# Designing a nanobody against a Lentzea Agenet domain-containing protein

The starting design is a 123-residue nanobody that sits with its three binding loops against the strands and loops of an Agenet domain-containing protein from Lentzea, possibly a single domain of that protein. The structures and outcomes here come from computed assessments of the interface, and no affinity has been measured.

Target sequence: MGNVVWLRPPDEEGPAPGRPCLVHSEDEWWEGTVVWEEARRQDGLWWGTATYRKRGEQVTEVHSQHDLRAR

Starting nanobody: QVQLQESGGGLVQAGGSLRLSCTASGRTISTYAVGWFRQAPGKEREFVATVSWNGVTTDYADSVKGRFTISRDNAKNTVYLQMNSLKPEDTAVYYCAAIDWPPTFDEEDYDYWGQGTQVTVSS

The predicted pose of the binder on its target:
Amino acid sequence: MGNVVWLRPPDEEGPAPGRPCLVHSEDEWWEGTVVWEEARRQDGLWWGTATYRKRGEQVTEVHSQHDLRAR
Amino acid sequence: QVQLQESGGGLVQAGGSLRLSCTASGRTISTYAVGWFRQAPGKEREFVATVSWNGVTTDYADSVKGRFTISRDNAKNTVYLQMNSLKPEDTAVYYCAAIDWPPTFDEEDYDYWGQGTQVTVSS
């Protein structure tokens, strides 16, 4: 059973859906999405909240750009 | 795919002002960070300015800081570069570039590029 969820606001004023990404976790890269913070943190890096599936289980974590790649 | 087209270039006297536009087609630019880069004859292309997708974070090369202002109007699918107090050293082809990711200063990170618009500043 496959499900597709579409969450894009019609006028782009609401919370945007996460951007497609790969998330580095447990020495592997997992397909997911990221919602970036509004600006770089004081460490000079972009941080985002990533949501991905790890062995069938959905995980949501905060990661720096070093652990995220565009896909 | 996003396609970018620069406009607003031309010939201007030193001390003058010019506003470049970078208009996207194919897709909305509202999720893309945008950078401006420039290449003068015989020189490598260099970073000029960036703006994040939401307009909150901007960065500028030291050589243009205080004179150039980057901005975006997502409703018009357009990013602008307002160039004031222009100098002959600003003469270059100006390119806009976009990435669906946080902005960087490195042109190699940008996926989509316009064709460039010539800016010539006479003394």
């Amino acid at each position: 059973m496959g499900n597709v969820v579409w969450l894009r606001p019609p006028d782009e004023e609401g919370p945007a859906p996460g951007r497609p990404c790969l998330v580095h976790s447990e020495d592997e890269w997992w397909e997911g999405t990221v919602v970036w913070e509004e600006a770089r943190r004081q460490d000079g890096l972009w941080w985002g909240t990533a949501t991905y599936r790890k062995r069938g289980e959905q995980v949501t974590e905060v990661h720096s750009q070093h652990d995220l790649r565009a896909r | 795919q996003v396609q970018l087209q620069e406009s607003g270039g031309g010939l201007v006297q030193a001390g003058g002002s010019l506003r470049l536009s970078c208009t996207a087609s194919g897709r909305t630019i509202s999720t893309y960070a945008v950078g401006w880069f420039r290449q003068a004859p015989g020189k490598e292309r260099e970073f000029v300015a960036t703006v994040s997708w939401n307009g909150v974070t901007t960065d500028y090369a030291d050589s243009v800081k205080g004179r150039f202002t980057i901005s975006r109007d997502n409703a018009k699918n357009t990013v602008y570069l307002q160039m004031n107090s222009l100098k002959p050293e600003d003469t270059a082809v100006y390119y806009c570039a976009a990435i669906d990711w946080p902005p960087t200063f490195d042109e190699e990170d940008y996926d989509y590029w316009g064709q460039g618009t010539q800016v010539t500043v006479s003394s």

Numbering is sequential along each chain, without an antibody numbering scheme. In CDR1, the backbone of Thr31 hydrogen-bonds to the target's Arg19. In CDR2, Ser52, Trp53 and Thr57 gather around the target's Trp46, and Asp59 pairs with its Arg40. In CDR3, Asp100 pairs with the target's Arg19, Trp101 lies across its strands, and Pro102 and Pro103 meet its Trp46. Each round edits the current lead, the best nanobody so far, and is judged against it.

## CDR2 and CDR3 against the target's arginines and tryptophans

What happens when p.Thr57Asp and p.Asp100Asn add an acid to one loop and take one from another? Thr57 rests on the target's Trp46, and Asp100 forms a salt bridge with its Arg19.

Predicted affinity rises, and the design with both edits becomes the current lead. Asp57 still touches the target's Trp46, adds Ala39, and engages Arg40 through both a salt bridge and a hydrogen bond to its backbone. The nanobody's Thr58 gains a backbone hydrogen bond to Arg40 too, while Asn100 holds Arg19 by a hydrogen bond. The richer network at Arg40 is a plausible cause, but the edits arrive together and neither can take sole credit.

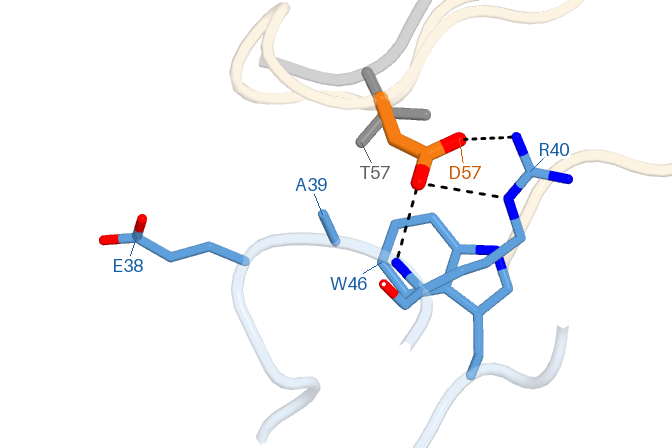
The p.Thr57Asp edit beside the target's Ala39, Arg40 and Trp46, with the old side chain gray, the new one orange and target residues blue. Throughout, dashed lines are the polar contacts of just the one model drawn; some don't hold up in repeat predictions, and the text doesn't count them.

How does the pair p.Asp57Asn and p.Pro103Met fare? Asp57 is tied to the target's Arg40, and Pro103 lies against its Trp46.

The predicted effect is strongly negative, and the nanobody can no longer be placed reliably. Asparagine keeps aspartate's shape without its charge, and methionine swaps a rigid ring for a flexible chain. Either could be responsible.

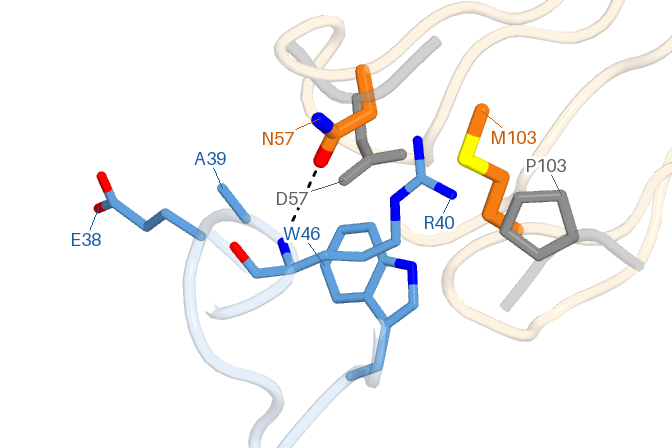
The p.Asp57Asn and p.Pro103Met edits with the target's Glu38, Ala39, Arg40 and Trp46.

Can one aromatic stand in for another, as in p.Trp53Tyr? Trp53 touches the target's Arg19, Trp36 and Trp46.

By the model, this variant is far less likely to bind, and its placement is uncertain. Tryptophan's broad double ring may be needed to span those side chains, which tyrosine would cover less fully.

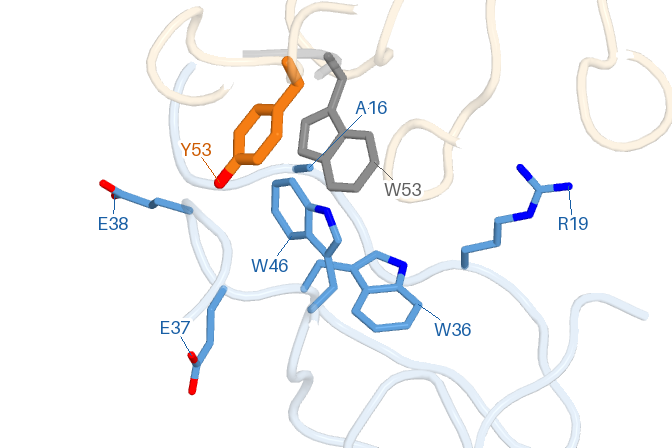
The p.Trp53Tyr edit among the target's Arg19, Trp36 and Trp46.

What about p.Asp57Ile, which puts a hydrophobic side chain where Asp57 meets the target's Ala39, Arg40 and Trp46?

The modelled interaction gets much weaker, with no dependable binding arrangement. Isoleucine might suit a neighboring tryptophan, but its side chain offers Arg40 neither a charge nor a hydrogen bond. This single edit supports the inference that the acid matters in the current lead.

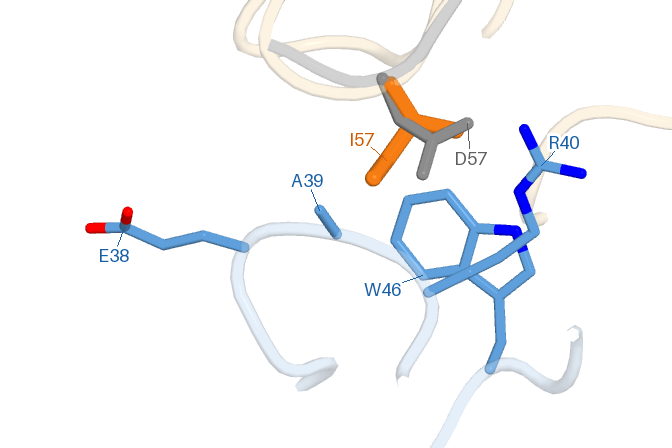
The p.Asp57Ile variant laid onto the earlier design's pose, near the target's Ala39, Arg40 and Trp46.

Where do p.Asn54Ile and p.Pro103Val take the design? In the current lead, Asn54 hydrogen-bonds to the backbone of the target's Glu38, and Pro103 sits against its Trp46.

Predicted affinity falls steeply, and no trustworthy complex emerges. Isoleucine cannot make asparagine's side-chain hydrogen bond, and valine lacks proline's restraint on the backbone. The round cannot separate these possible costs.

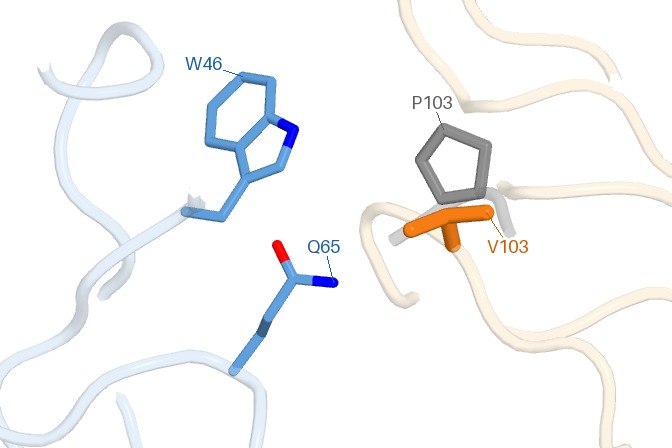
The p.Pro103Val edit with the target's Trp46 and Gln65.

What does p.Trp101Asp do to CDR3? Trp101 covers the target's Cys21, Val34, Trp36, Leu68, Arg69 and Ala70, all in strands.

The predicted effect is heavily negative, and the model cannot settle on a placement. Although an acid could in principle pair with Arg69, this patch is mostly nonpolar. A small charged group probably leaves it uncovered, and is costly to strip of water.

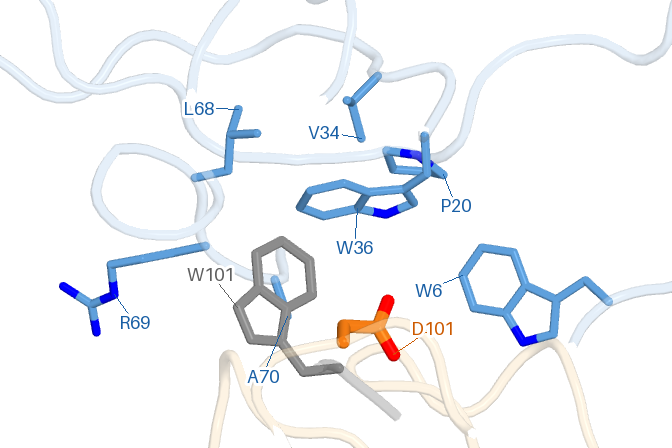
The p.Trp101Asp edit with the target's Val34, Trp36, Leu68, Arg69 and Ala70.

## Contacts at Arg19 and along the target's Glu38 to Arg40 loop

How does the interface respond to p.Thr31Ala with p.Val56Gln? Thr31 reaches the target's Arg19 through its backbone, and Val56 only grazes its Glu38 and Ala39.

The modelled interaction weakens sharply. Ala31 keeps the backbone bond and Gln56 still brushes Glu38, but the nanobody's Thr58 loses its bond to the target's Arg40. These modest changes do not readily explain so large a drop, or show which edit causes it.

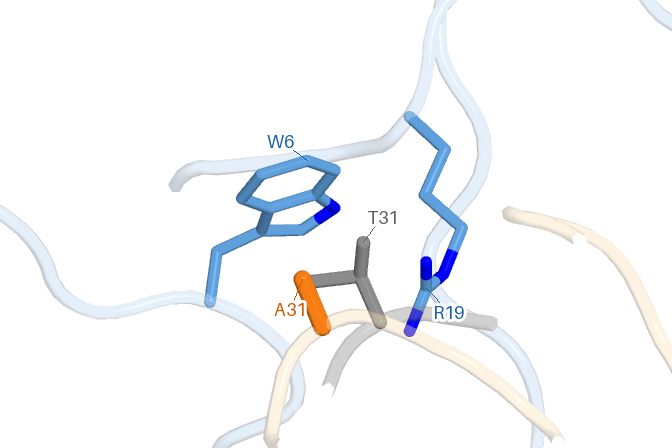
The p.Thr31Ala edit near the target's Trp6 and Arg19.

Next comes p.Asp59Asn: what follows when Asp59, a salt-bridge partner of the target's Arg40, becomes an amide?

The nanobody is less likely to bind, by the model. Asn59 makes only faint contact with Arg40, and the backbone bond from the nanobody's Thr58 disappears as well. Because the two side chains are so alike in shape, the charge is probably what helps hold this stretch of CDR2 to the arginine.

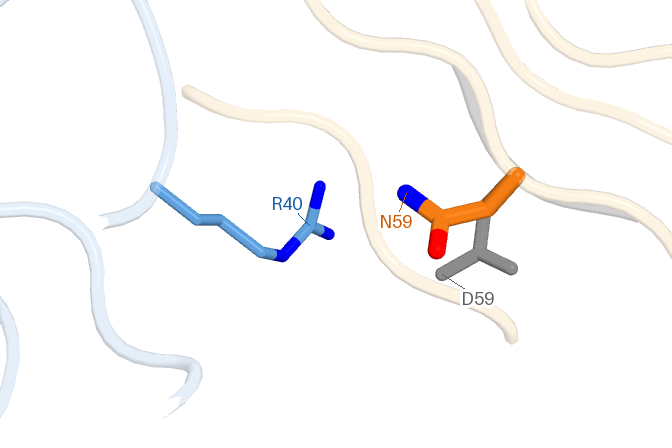
The p.Asp59Asn edit beside the target's Arg40.

What difference does one extra carbon make in p.Val56Ile? Val56 skims the target's Glu38 and Ala39.

The predicted effect is positive, and Ile56 is carried into the current lead. It settles against Glu38, probably because its longer reach closes a gap. Even a charged residue like glutamate has a carbon stem for a nonpolar neighbor to lean on.

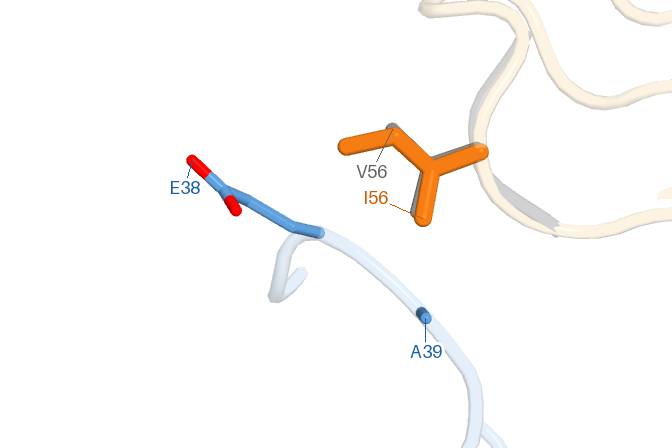
The p.Val56Ile edit beside the target's Glu38 and Ala39.

Suppose p.Asn54Lys and p.Pro103Tyr are made together: what then? Asn54 bonds to the backbone of the target's Glu38, and Pro103 contacts its Trp46.

Binding becomes far less likely in the model, which finds no convincing arrangement. Lysine near a glutamate and tyrosine near a tryptophan both sound reasonable, but each is larger than the residue it replaces and may not fit. Again, the two edits cannot be told apart.

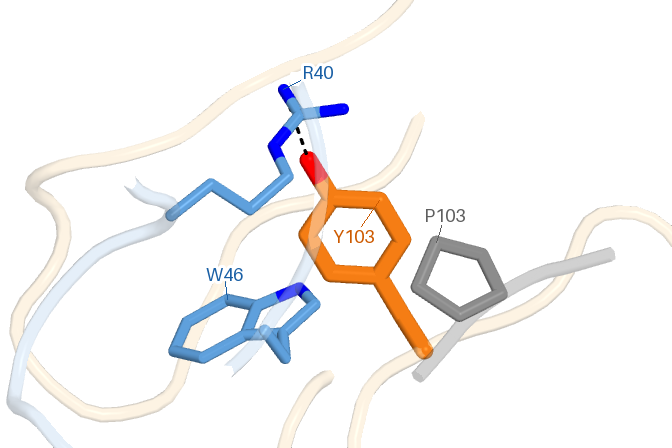
The p.Pro103Tyr edit with the target's Arg40 and Trp46.

## The face formed by the target's Trp36 and Trp46

How does p.Pro102Ile play out? Pro102 lies against both Trp36 and Trp46 of the target.

The modelled interaction gets stronger, and the current lead now includes Ile102. The new residue keeps both tryptophan contacts and extends to the target's Gln65. A larger nonpolar side chain seems to fill this space more completely, with no need for proline's ring.

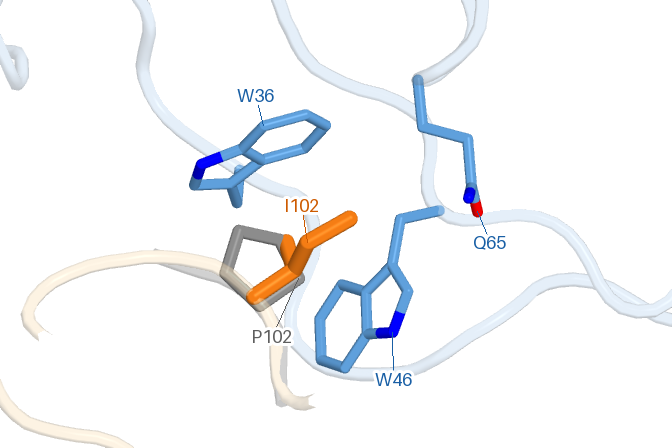
The p.Pro102Ile edit among the target's Trp36, Trp46 and Gln65.

And one position along, what of p.Pro103Ala? Pro103 rests on the target's Trp46.

Predicted affinity falls a long way. Ala103 scarcely reaches Trp46, and the bond between the nanobody's Thr58 and the target's Arg40 is lost. With this position edited alone, we can infer that proline contributes, perhaps through both its fit against the tryptophan and its hold on the loop's shape. That also fits the paired rounds with methionine, valine and tyrosine here.

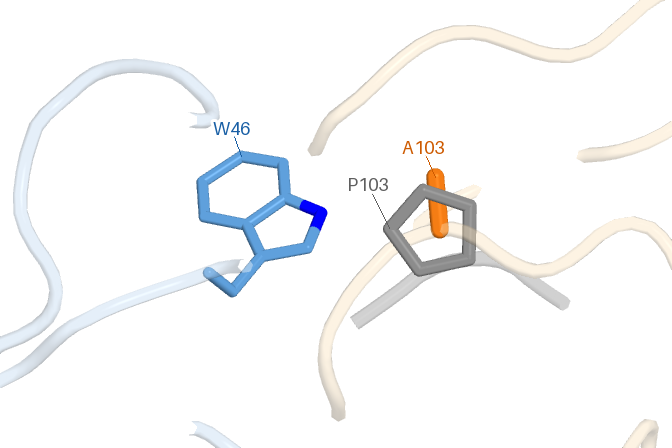
The p.Pro103Ala edit beside the target's Trp46.

What does p.Trp53Asp bring, with an acid where Trp53 meets the target's Arg19, Trp36 and Trp46?

The predicted effect is severely negative, leaving the nanobody's position in doubt. Any attraction to Arg19 apparently cannot replace the lost ring surface. Taken with the tyrosine result, this suggests the site needs tryptophan's size and shape.

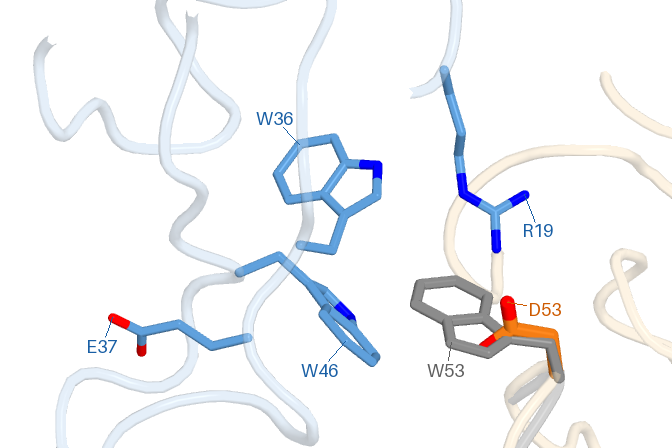
The p.Trp53Asp variant laid onto the earlier design's pose, with the target's Arg19, Trp36 and Trp46.

## Side chains facing Glu38, Arg19 and Gln65 of the target

How does a polar ring compare in p.Ile56His, given that Ile56 leans on the target's Glu38?

Predicted affinity is essentially unchanged, and the current lead keeps isoleucine. His56 hydrogen-bonds to Glu38, so a polar contact appears to be worth about as much as a nonpolar one. Both residues engage the glutamate more fully than valine or glutamine did.

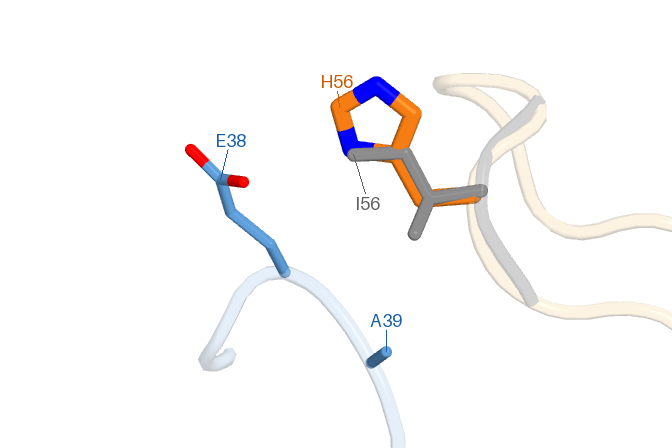
The p.Ile56His edit beside the target's Glu38 and Ala39.

What comes of p.Thr31Asp, which sets an acid where the backbone of Thr31 bonds to the target's Arg19?

The modelled interaction is much weaker. Asp31 does form a salt bridge with Arg19, but the nanobody shifts. Its Ser30 gains a backbone bond to Arg19, and its Ile56 and Asp57 make new contacts with the target's Trp46. Meanwhile, in CDR2, Ser52 leaves Trp46, Trp53 leaves Arg19, and Asn54 loses its bond to the target's Glu38. The new bridge seems to come at the expense of a better overall fit.

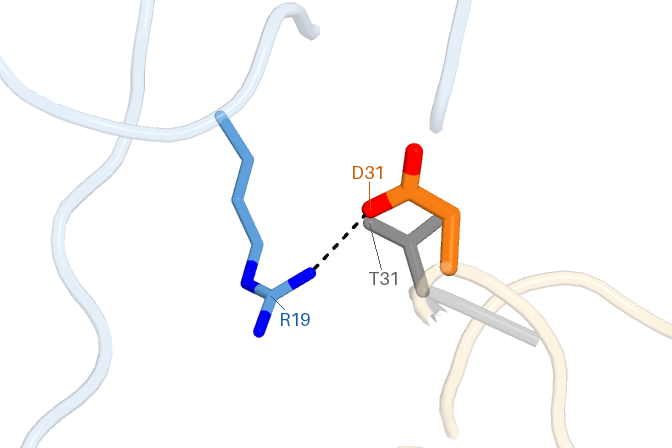
The p.Thr31Asp edit beside the target's Arg19, with the old binder laid onto the new pose.

What is the effect of p.Ile102Ser, where Ile102 touches the target's Trp36, Trp46 and Gln65?

By the model, binding is much less likely, and no placement is credible. Serine is small and polar, so it probably cannot cover the tryptophans as proline does, or as isoleucine does while also reaching Gln65.

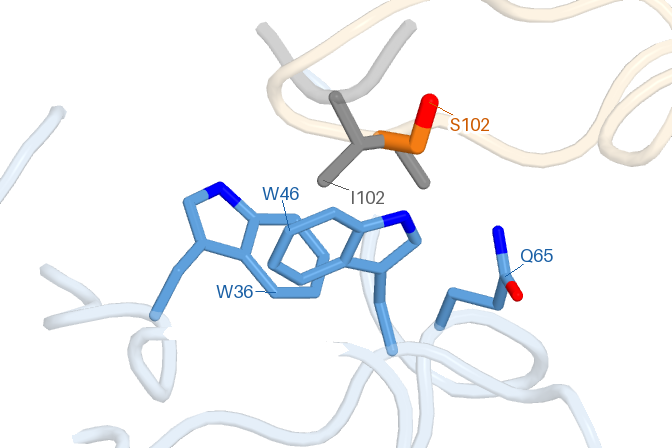
The p.Ile102Ser edit among the target's Trp36, Trp46 and Gln65.

## What this target wants from a binder

The best design carries p.Val56Ile, p.Thr57Asp, p.Asp100Asn and p.Pro102Ile. Its interface is modelled with confidence, and it is predicted to bind far better than the starting nanobody.

Final nanobody: QVQLQESGGGLVQAGGSLRLSCTASGRTISTYAVGWFRQAPGKEREFVATVSWNGIDTDYADSVKGRFTISRDNAKNTVYLQMNSLKPEDTAVYYCAAINWIPTFDEEDYDYWGQGTQVTVSS

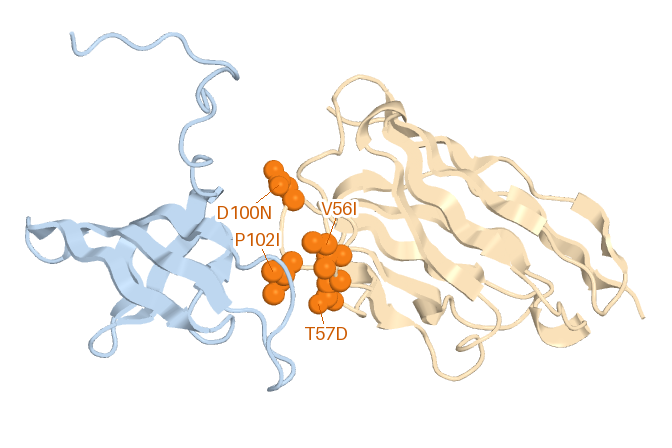
The whole final complex, with the target pale blue, the binder pale orange and the side chains that differ from the start as orange spheres.

The predictions favor broad nonpolar coverage of the target's Trp36, Trp46 and neighboring strands. On the nanobody, that means tryptophan at 53 and 101, a sizeable nonpolar residue such as isoleucine at 102, and proline at 103. They also favor acids at 57 and 59 facing the target's Arg40, and a residue at 56 that reaches its Glu38, with isoleucine and histidine doing about equally well.

The evidence is thinner for the nanobody's Asn54 and Asn100, which hydrogen-bond to the target's Glu38 and Arg19 but are never edited alone. Thr31 is best left as it is among the options tried.

The predictions argue against shrinking the side chains that cover the tryptophans, neutralizing the acids at Arg40, or adding an acid simply because an arginine is near. In these models, a salt bridge is worth having when it leaves the surrounding fit intact.